# A minibinder along a strand of a halobacterial output domain

A glutamate on a helix, close beside an exposed β-strand, marks the middle of the site. The target is a halobacterial output domain-containing protein from Halobacteria, and the sequence shown may be a single domain of it.

Target sequence: MSELQVDLRAAFEDEGYDVDDVTVNRDQVRIVLLAEGESASDLEAVTYGVVDEDDVLTMNVTTESVDGQGLSTVVTFRHRG

Starting minibinder, 66 residues: ELIVLYDKDTDTYYFIFEDEDGRIYIIIYRNDPKRKRAYVIIITIYRDERGRLRIINQYIRINLLQ

The predicted pose of the binder on its target:
Amino acid sequence: MSELQVDLRAAFEDEGYDVDDVTVNRDQVRIVLLAEGESASDLEAVTYGVVDEDDVLTMNVTTESVDGQGLSTVVTFRHRG
Amino acid sequence: ELIVLYDKDTDTYYFIFEDEDGRIYIIIYRNDPKRKRAYVIIITIYRDERGRLRIINQYIRINLLQ
Repeated sequence: MSELQVDLRAAFEDEGYDVDDVTVNRDQVRIVLLAEGESASDLEAVTYGVVDEDDVLTMNVTTESVDGQGLSTVVTFRHRG
Repeated sequence: ELIVLYDKDTDTYYFIFEDEDGRIYIIIYRNDPKRKRAYVIIITIYRDERGRLRIINQYIRINLLQ
């Protein structure tokens, strides 16, 4: 388990999110939250507390809901260095 | 049927269409060349085989590095 995985999980859990999974595969990071996130900007802010925003190349926040109930939120990004 | 709108004041494109399966797509694209970034929001709305309303919301920020 990388330091980045540990740091990201801790940051999101400290903000009250229910973290299902954090994976790091080379420059790609994926964070799965079990509930619909508040907003993309809030989730970005948590992420940028761990990694430098300027090192993030592509950020993706995807939410899915069914009949108005949030199922999951997935944060993915590529980063340099 | 495809609806395309452009907001000159915010440099934002809106694409709205329904595919042949009845899924509705709303795509919002905003270019921010001063920050070297682009933003895409994709909203997909459809009913699944059990009749449940599914909404997928994708927010994408692209860093347009030189």

Every structure and every effect on binding described here comes from computation, with no experiment behind it.

The binder's fifth strand pairs with the target through backbone hydrogen bonds: binder L53, I55, N57, Y59, R61 and N63 meet target D67, S65, T63, V61, M59 and L57, respectively. Binder Y59 also reaches the helical glutamate, target E44. Each design adds mutations to the best binder so far, called the incumbent.

## The paired strand

I55->H/I60->H/N63->L underperforms the starting design in silico by a wide margin. Binder H55 keeps the backbone bond to target S65, and H60 adds a hydrogen bond to target N60. Binder L63 still rests against target L57 but loses its backbone pairing there. Fraying at this end of the strand may be the cost, though the three mutations cannot be separated. The start remains the incumbent.

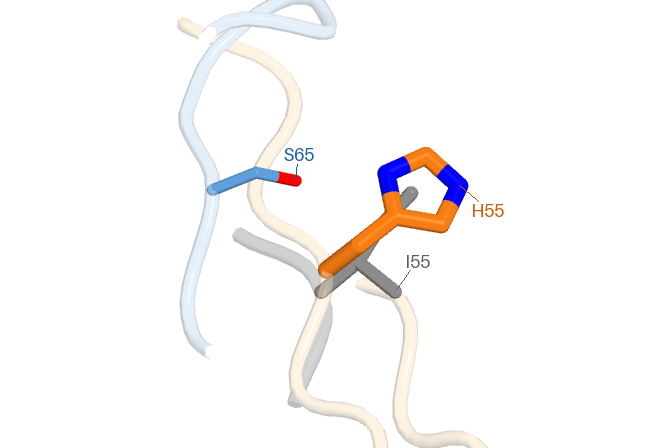
Binder I55->H beside target S65, with the old side chain gray, the new one orange and target residues blue. In every panel, a dashed line is a polar contact in that particular model; the discussion ignores those that don't recur across predictions.

I56->V/Y59->L also underperforms in silico and is dropped. Binder V56 touches target E64 as isoleucine does. At binder position 59, tyrosine lies against target A40, E44 and V61 and hydrogen-bonds to E44, whereas leucine retains only the backbone bond to V61. Shorter and without a hydroxyl, leucine probably cannot span the gap from strand to helix.

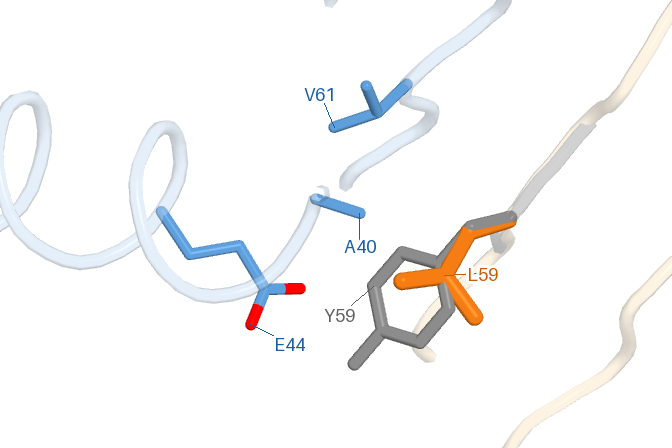
Binder Y59->L with target A40, E44 and V61.

R54->S/L65->Q comes out about level with the incumbent, which stays. Serine gives up the salt bridge to target E64 and only grazes target S65 and V66, while binder Q65, in the tail, brushes target D54. The salt bridge appears dispensable, as ion pairs exposed to water often are.

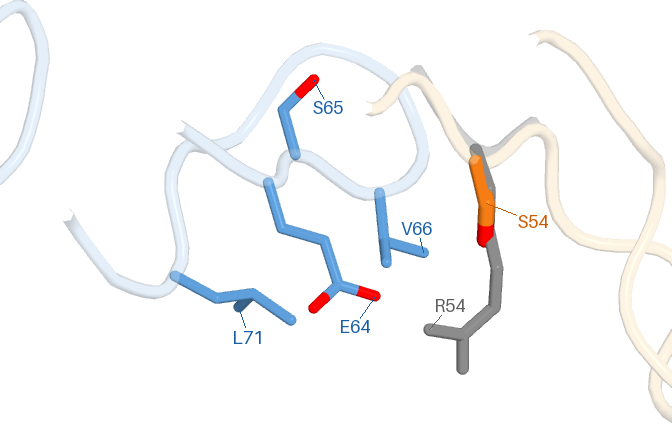
Binder R54->S near target E64, S65 and V66.

## Between strand and helices

Q58->N/R61->M outperforms the start in silico and becomes the incumbent. The shorter amide of binder N58 hydrogen-bonds to target T62, where glutamine only makes contact. Binder position 61 loses arginine's salt bridge to target E53 and its hydrogen bonds to target Y48 and the V56 backbone. Methionine instead settles against target M59, keeping the backbone pairing, and binder R35 picks up a salt bridge to E53. A flexible nonpolar chain may suit this spot when another residue answers the nearby charge, but neither mutation is tested alone.

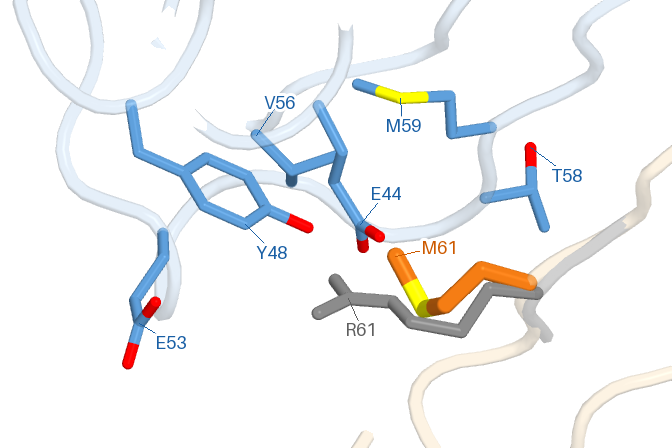
Binder R61->M among target Y48, E53, V56 and M59.

With N57->Q/I60->M, the design underperforms the new incumbent in silico. Binder Q57 keeps the backbone bond to target T63, and M60 makes fuller contact with target N60 than isoleucine now does. These contacts do not explain the decline, and neither mutation is kept.

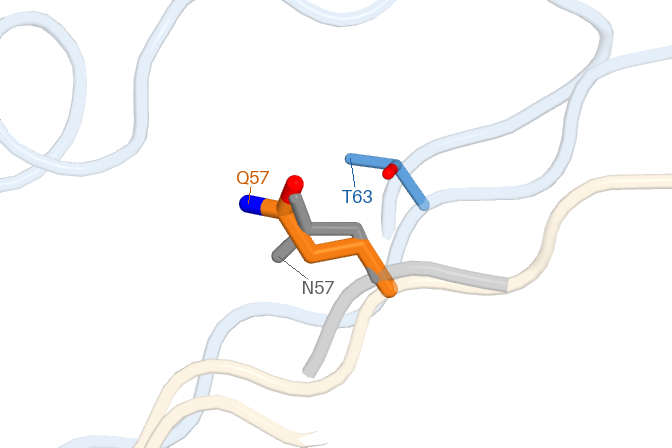
Binder N57->Q opposite target T63.

R52->Y/N58->Q makes no appreciable difference in silico and is not adopted. Binder Y52 covers target V66 and D67 as arginine does. Restoring glutamine at binder position 58 trades the hydrogen bond to target T62 for simple contact. This hints that M61 matters more than N58 in the earlier gain, although Y52 could be masking a loss.

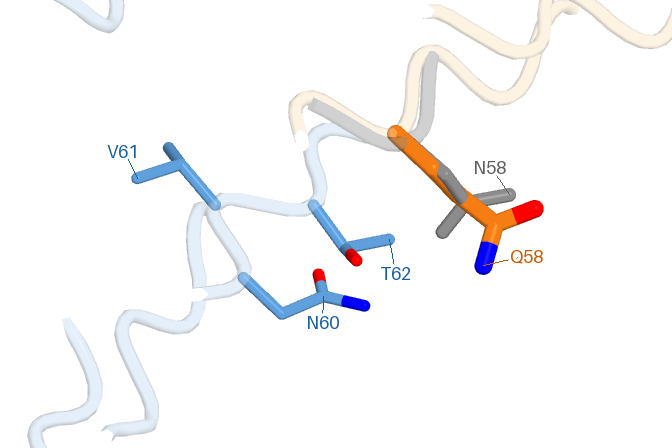
Binder N58->Q with target N60, V61 and T62.

N57->R/I60->T likewise ties with the incumbent and leaves it in place. Binder R57 preserves the backbone bond to target T63. Binder T60 hydrogen-bonds to target N60, which also gains a bond from the backbone of binder Y59. The new bonds may do little more than replace those that the asparagine would make with water.

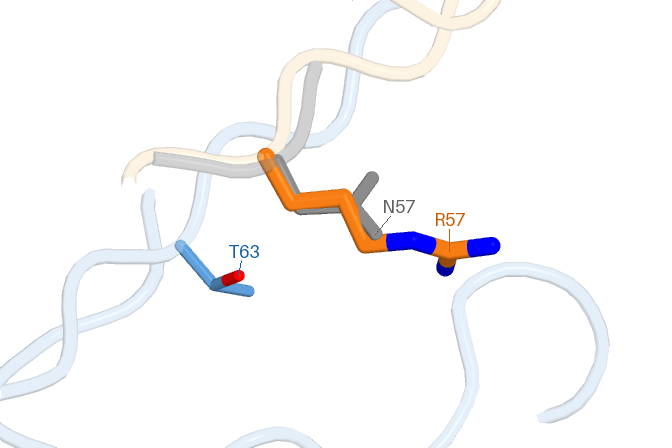
Binder N57->R across from target T63.

M61->W/Q66->L underperforms heavily in silico and is discarded. Binder W61 keeps the backbone pairing, touches target V56 and M59, and hydrogen-bonds to target E44. However, binder N63 loses the hydrogen bond it makes to the target V56 backbone in the incumbent, and the tail loses a faint contact with target R80. The rigid indole plausibly displaces the neighbouring stretch of strand, so that added contact comes with a poorer fit.

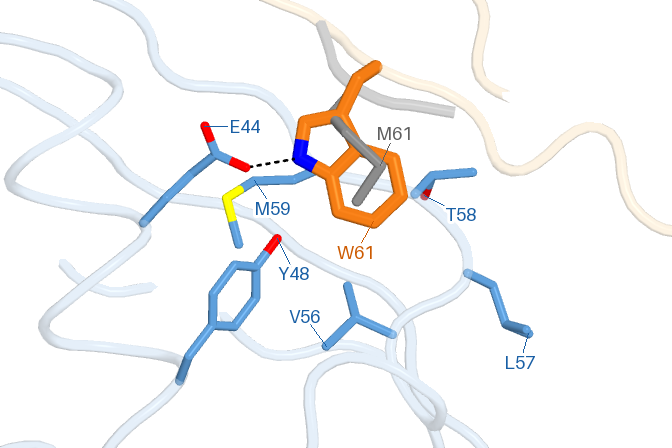
Binder M61->W among target E44, Y48, V56 and M59.

## The flanking strand and the ends of the interface

In silico, R37->V/N57->A underperforms the incumbent. On the binder's fourth strand, R37 hydrogen-bonds to the backbone of target E53, while valine makes no lasting contact. Binder A57 still pairs with target T63. Elsewhere, binder Y59 loses its hydrogen bond to target E44 and M61 its side-chain contact with target M59, suggesting a shift in how the binder sits. Both mutations are dropped.

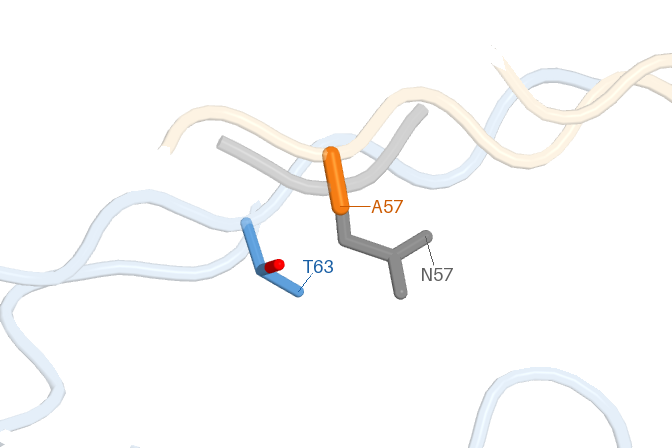
Binder N57->A facing target T63.

Y39->H/R52->T underperforms in silico too, so the incumbent holds. Binder H39 loses tyrosine's glancing contact with target E44, and T52 only skims target V66 and D67. Since arginine and tyrosine both cover that pair, binder position 52 may need reach more than charge, though the histidine could share the blame.

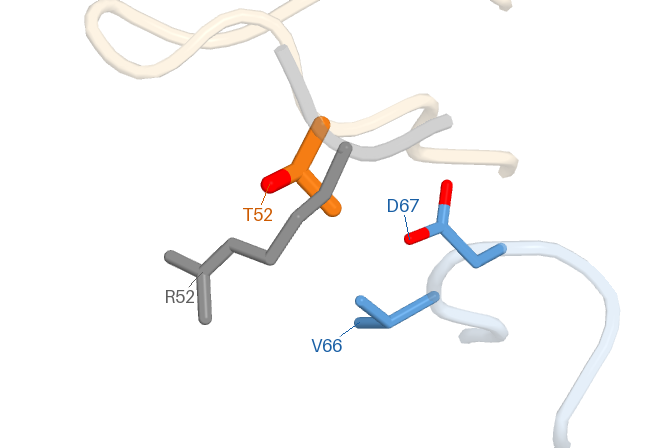
Binder R52->T beside target V66 and D67.

M61->F/N63->E/Q66->R underperforms by a large margin in silico and is set aside. Binder F61 contacts target E44, V56, T58 and M59, and binder I62 now touches target T58. Binder E63 keeps its pairing with target L57 and gains a salt bridge to target R80, but loses the hydrogen bond to the V56 backbone. Binder R66 has no stable partner. Both designs with an aromatic residue at 61 thus lose the same bond. Crowding by the ring is one possible cause; another here is that glutamate lacks asparagine's side-chain donor.

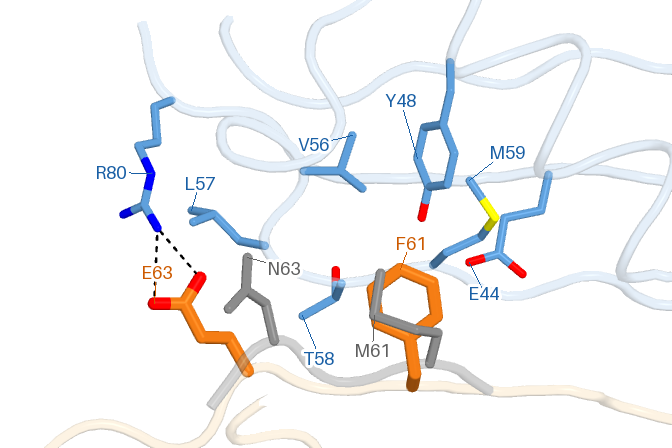
Binder M61->F/N63->E with target E44, V56, L57, M59 and R80.

## The middle of the strand and the sheet behind it

For D7->E/N58->T, the in silico result is severe underperformance, and the incumbent stays. Binder position 7 has no persistent target contact with either acid. Threonine at binder position 58 loses the hydrogen bond to target T62, and the salt bridge from binder R35 to target E53 disappears. Glutamine at 58 also lacks the T62 bond without an evident penalty, so that loss alone is an unlikely explanation. The missing salt bridge or an effect within the binder's fold may contribute.

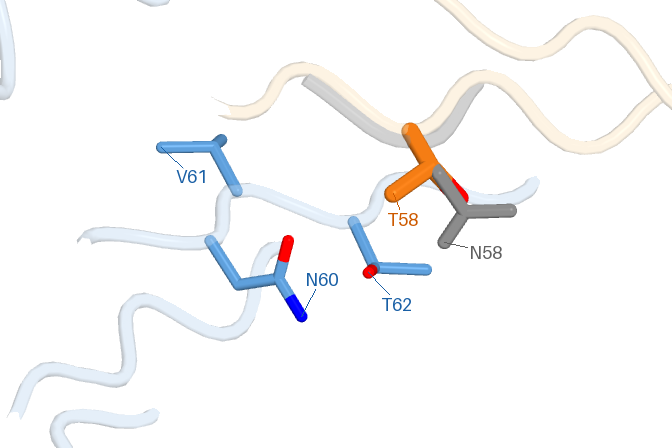
Binder N58->T near target N60, V61 and T62.

A38->I/N57->T/L65->N outperforms the incumbent in silico, and all three mutations carry forward. Binder I38 has no sustained contact with the target, T57 keeps the backbone bond to target T63, and N65 lightly touches target R80. So little changes at the interface that the contacts leave the gain unexplained. The β-branched side chains might steady the binder's sheet, and a polar residue might suit the tail, but no single mutation can be credited.

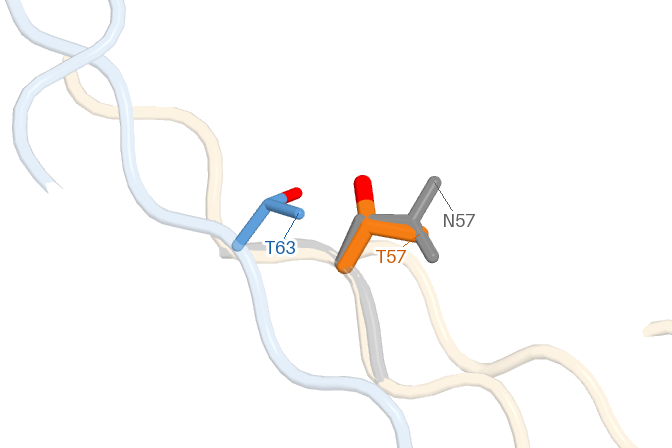
Binder N57->T alongside target T63.

Against this incumbent, T57->G/Y59->R/N65->W underperforms in silico and is not kept. Binder G57 still pairs with target T63, although glycine tends to loosen strands. Binder R59 touches target A40 and forms a salt bridge with E44, but lacks the ring's close fit against target E44 and V61. Binder W65 merely grazes target R80. Binder N58 and I60 gain contact with target T62 and N60, while binder R35 and R37 lose salt bridges to target E53 and D54, respectively. The new ion pair apparently cannot offset the combined losses.

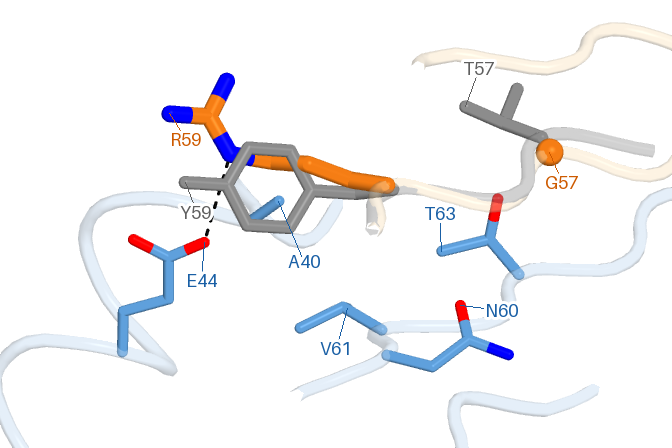
Binder T57->G/Y59->R with target A40, E44, V61 and T63.

V40->I/Y46->W/I60->T roughly matches the incumbent in silico without replacing it. Neither fourth-strand position engages the target before or after mutation. Binder T60, N58 and the Y59 backbone all gain hydrogen bonds to target N60. Once again, extra polar contact with this asparagine brings no gain in predicted binding.

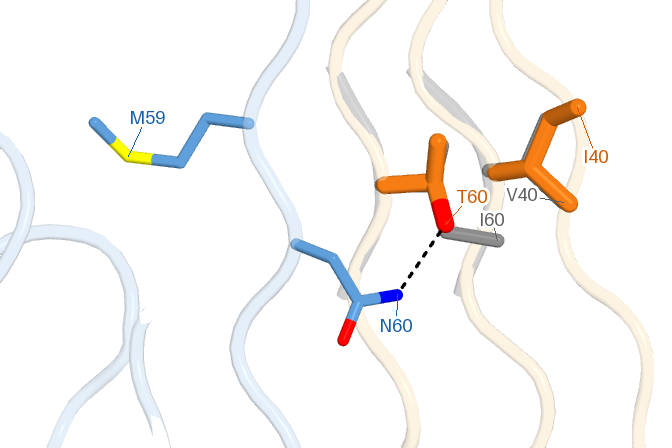
Binder V40->I/I60->T, shown with target M59 and N60.

L53->I/N58->R/Y59->E underperforms in silico and is rejected. Binder I53 preserves the backbone bonds to target D67, and R58 hydrogen-bonds to target N60 in place of T62. Binder E59 keeps its contact with target A40 and its backbone pairing, but loses tyrosine's side-chain interactions with target E44 and V61. It also brings a negative charge near E44, where repulsion is likely.

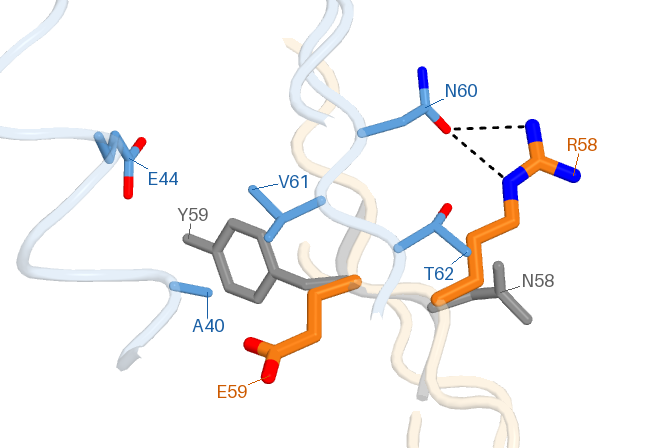
Binder N58->R/Y59->E among target A40, E44, N60, V61 and T62.

## The whole interface

The best design carries A38->I/N57->T/Q58->N/R61->M/L65->N. It far outperforms the start in silico, and its interface is predicted with confidence.

Final sequence: ELIVLYDKDTDTYYFIFEDEDGRIYIIIYRNDPKRKRIYVIIITIYRDERGRLRIITNYIMINLNQ

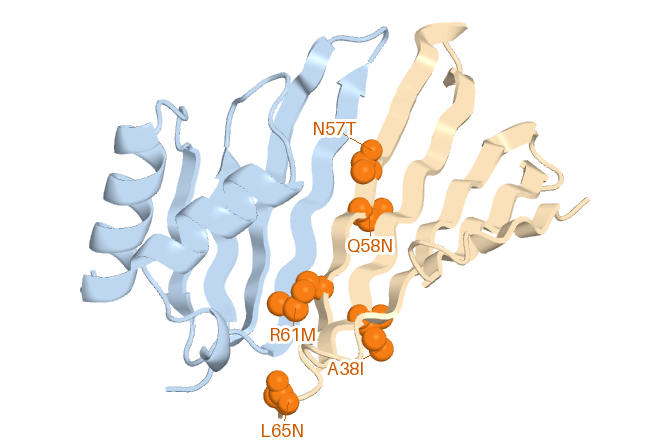
The final complex, with the target pale blue, the binder pale orange and side chains that differ from the start as orange spheres.

The predictions favor a binder strand that pairs continuously from target L57 to D67, through binder positions 53, 55, 57, 59, 61 and 63. Because the mutations come in groups, the side-chain preferences are inferences. The clearest are tyrosine at 59, with a ring for target A40 and V61 and a hydroxyl for E44; flexible, nonpolar methionine at 61 against target M59; and asparagine at 63 to bond with the target V56 backbone.

Around this core, the predictions favor arginines at binder positions 35 and 37 facing target E53 and D54, and a long side chain at 52 over target V66 and D67. An amide fits at binder position 58, and threonine at 57 belongs to the best combination, although only its backbone engages the target.

The modelled results argue against bulky aromatics at binder position 61, against leucine or charged residues at 59, and against replacing N63. Added hydrogen bonds to target N60 bring no computed benefit, and new contacts appear to be a poor trade when they disturb the strand pairing or the bonds around it.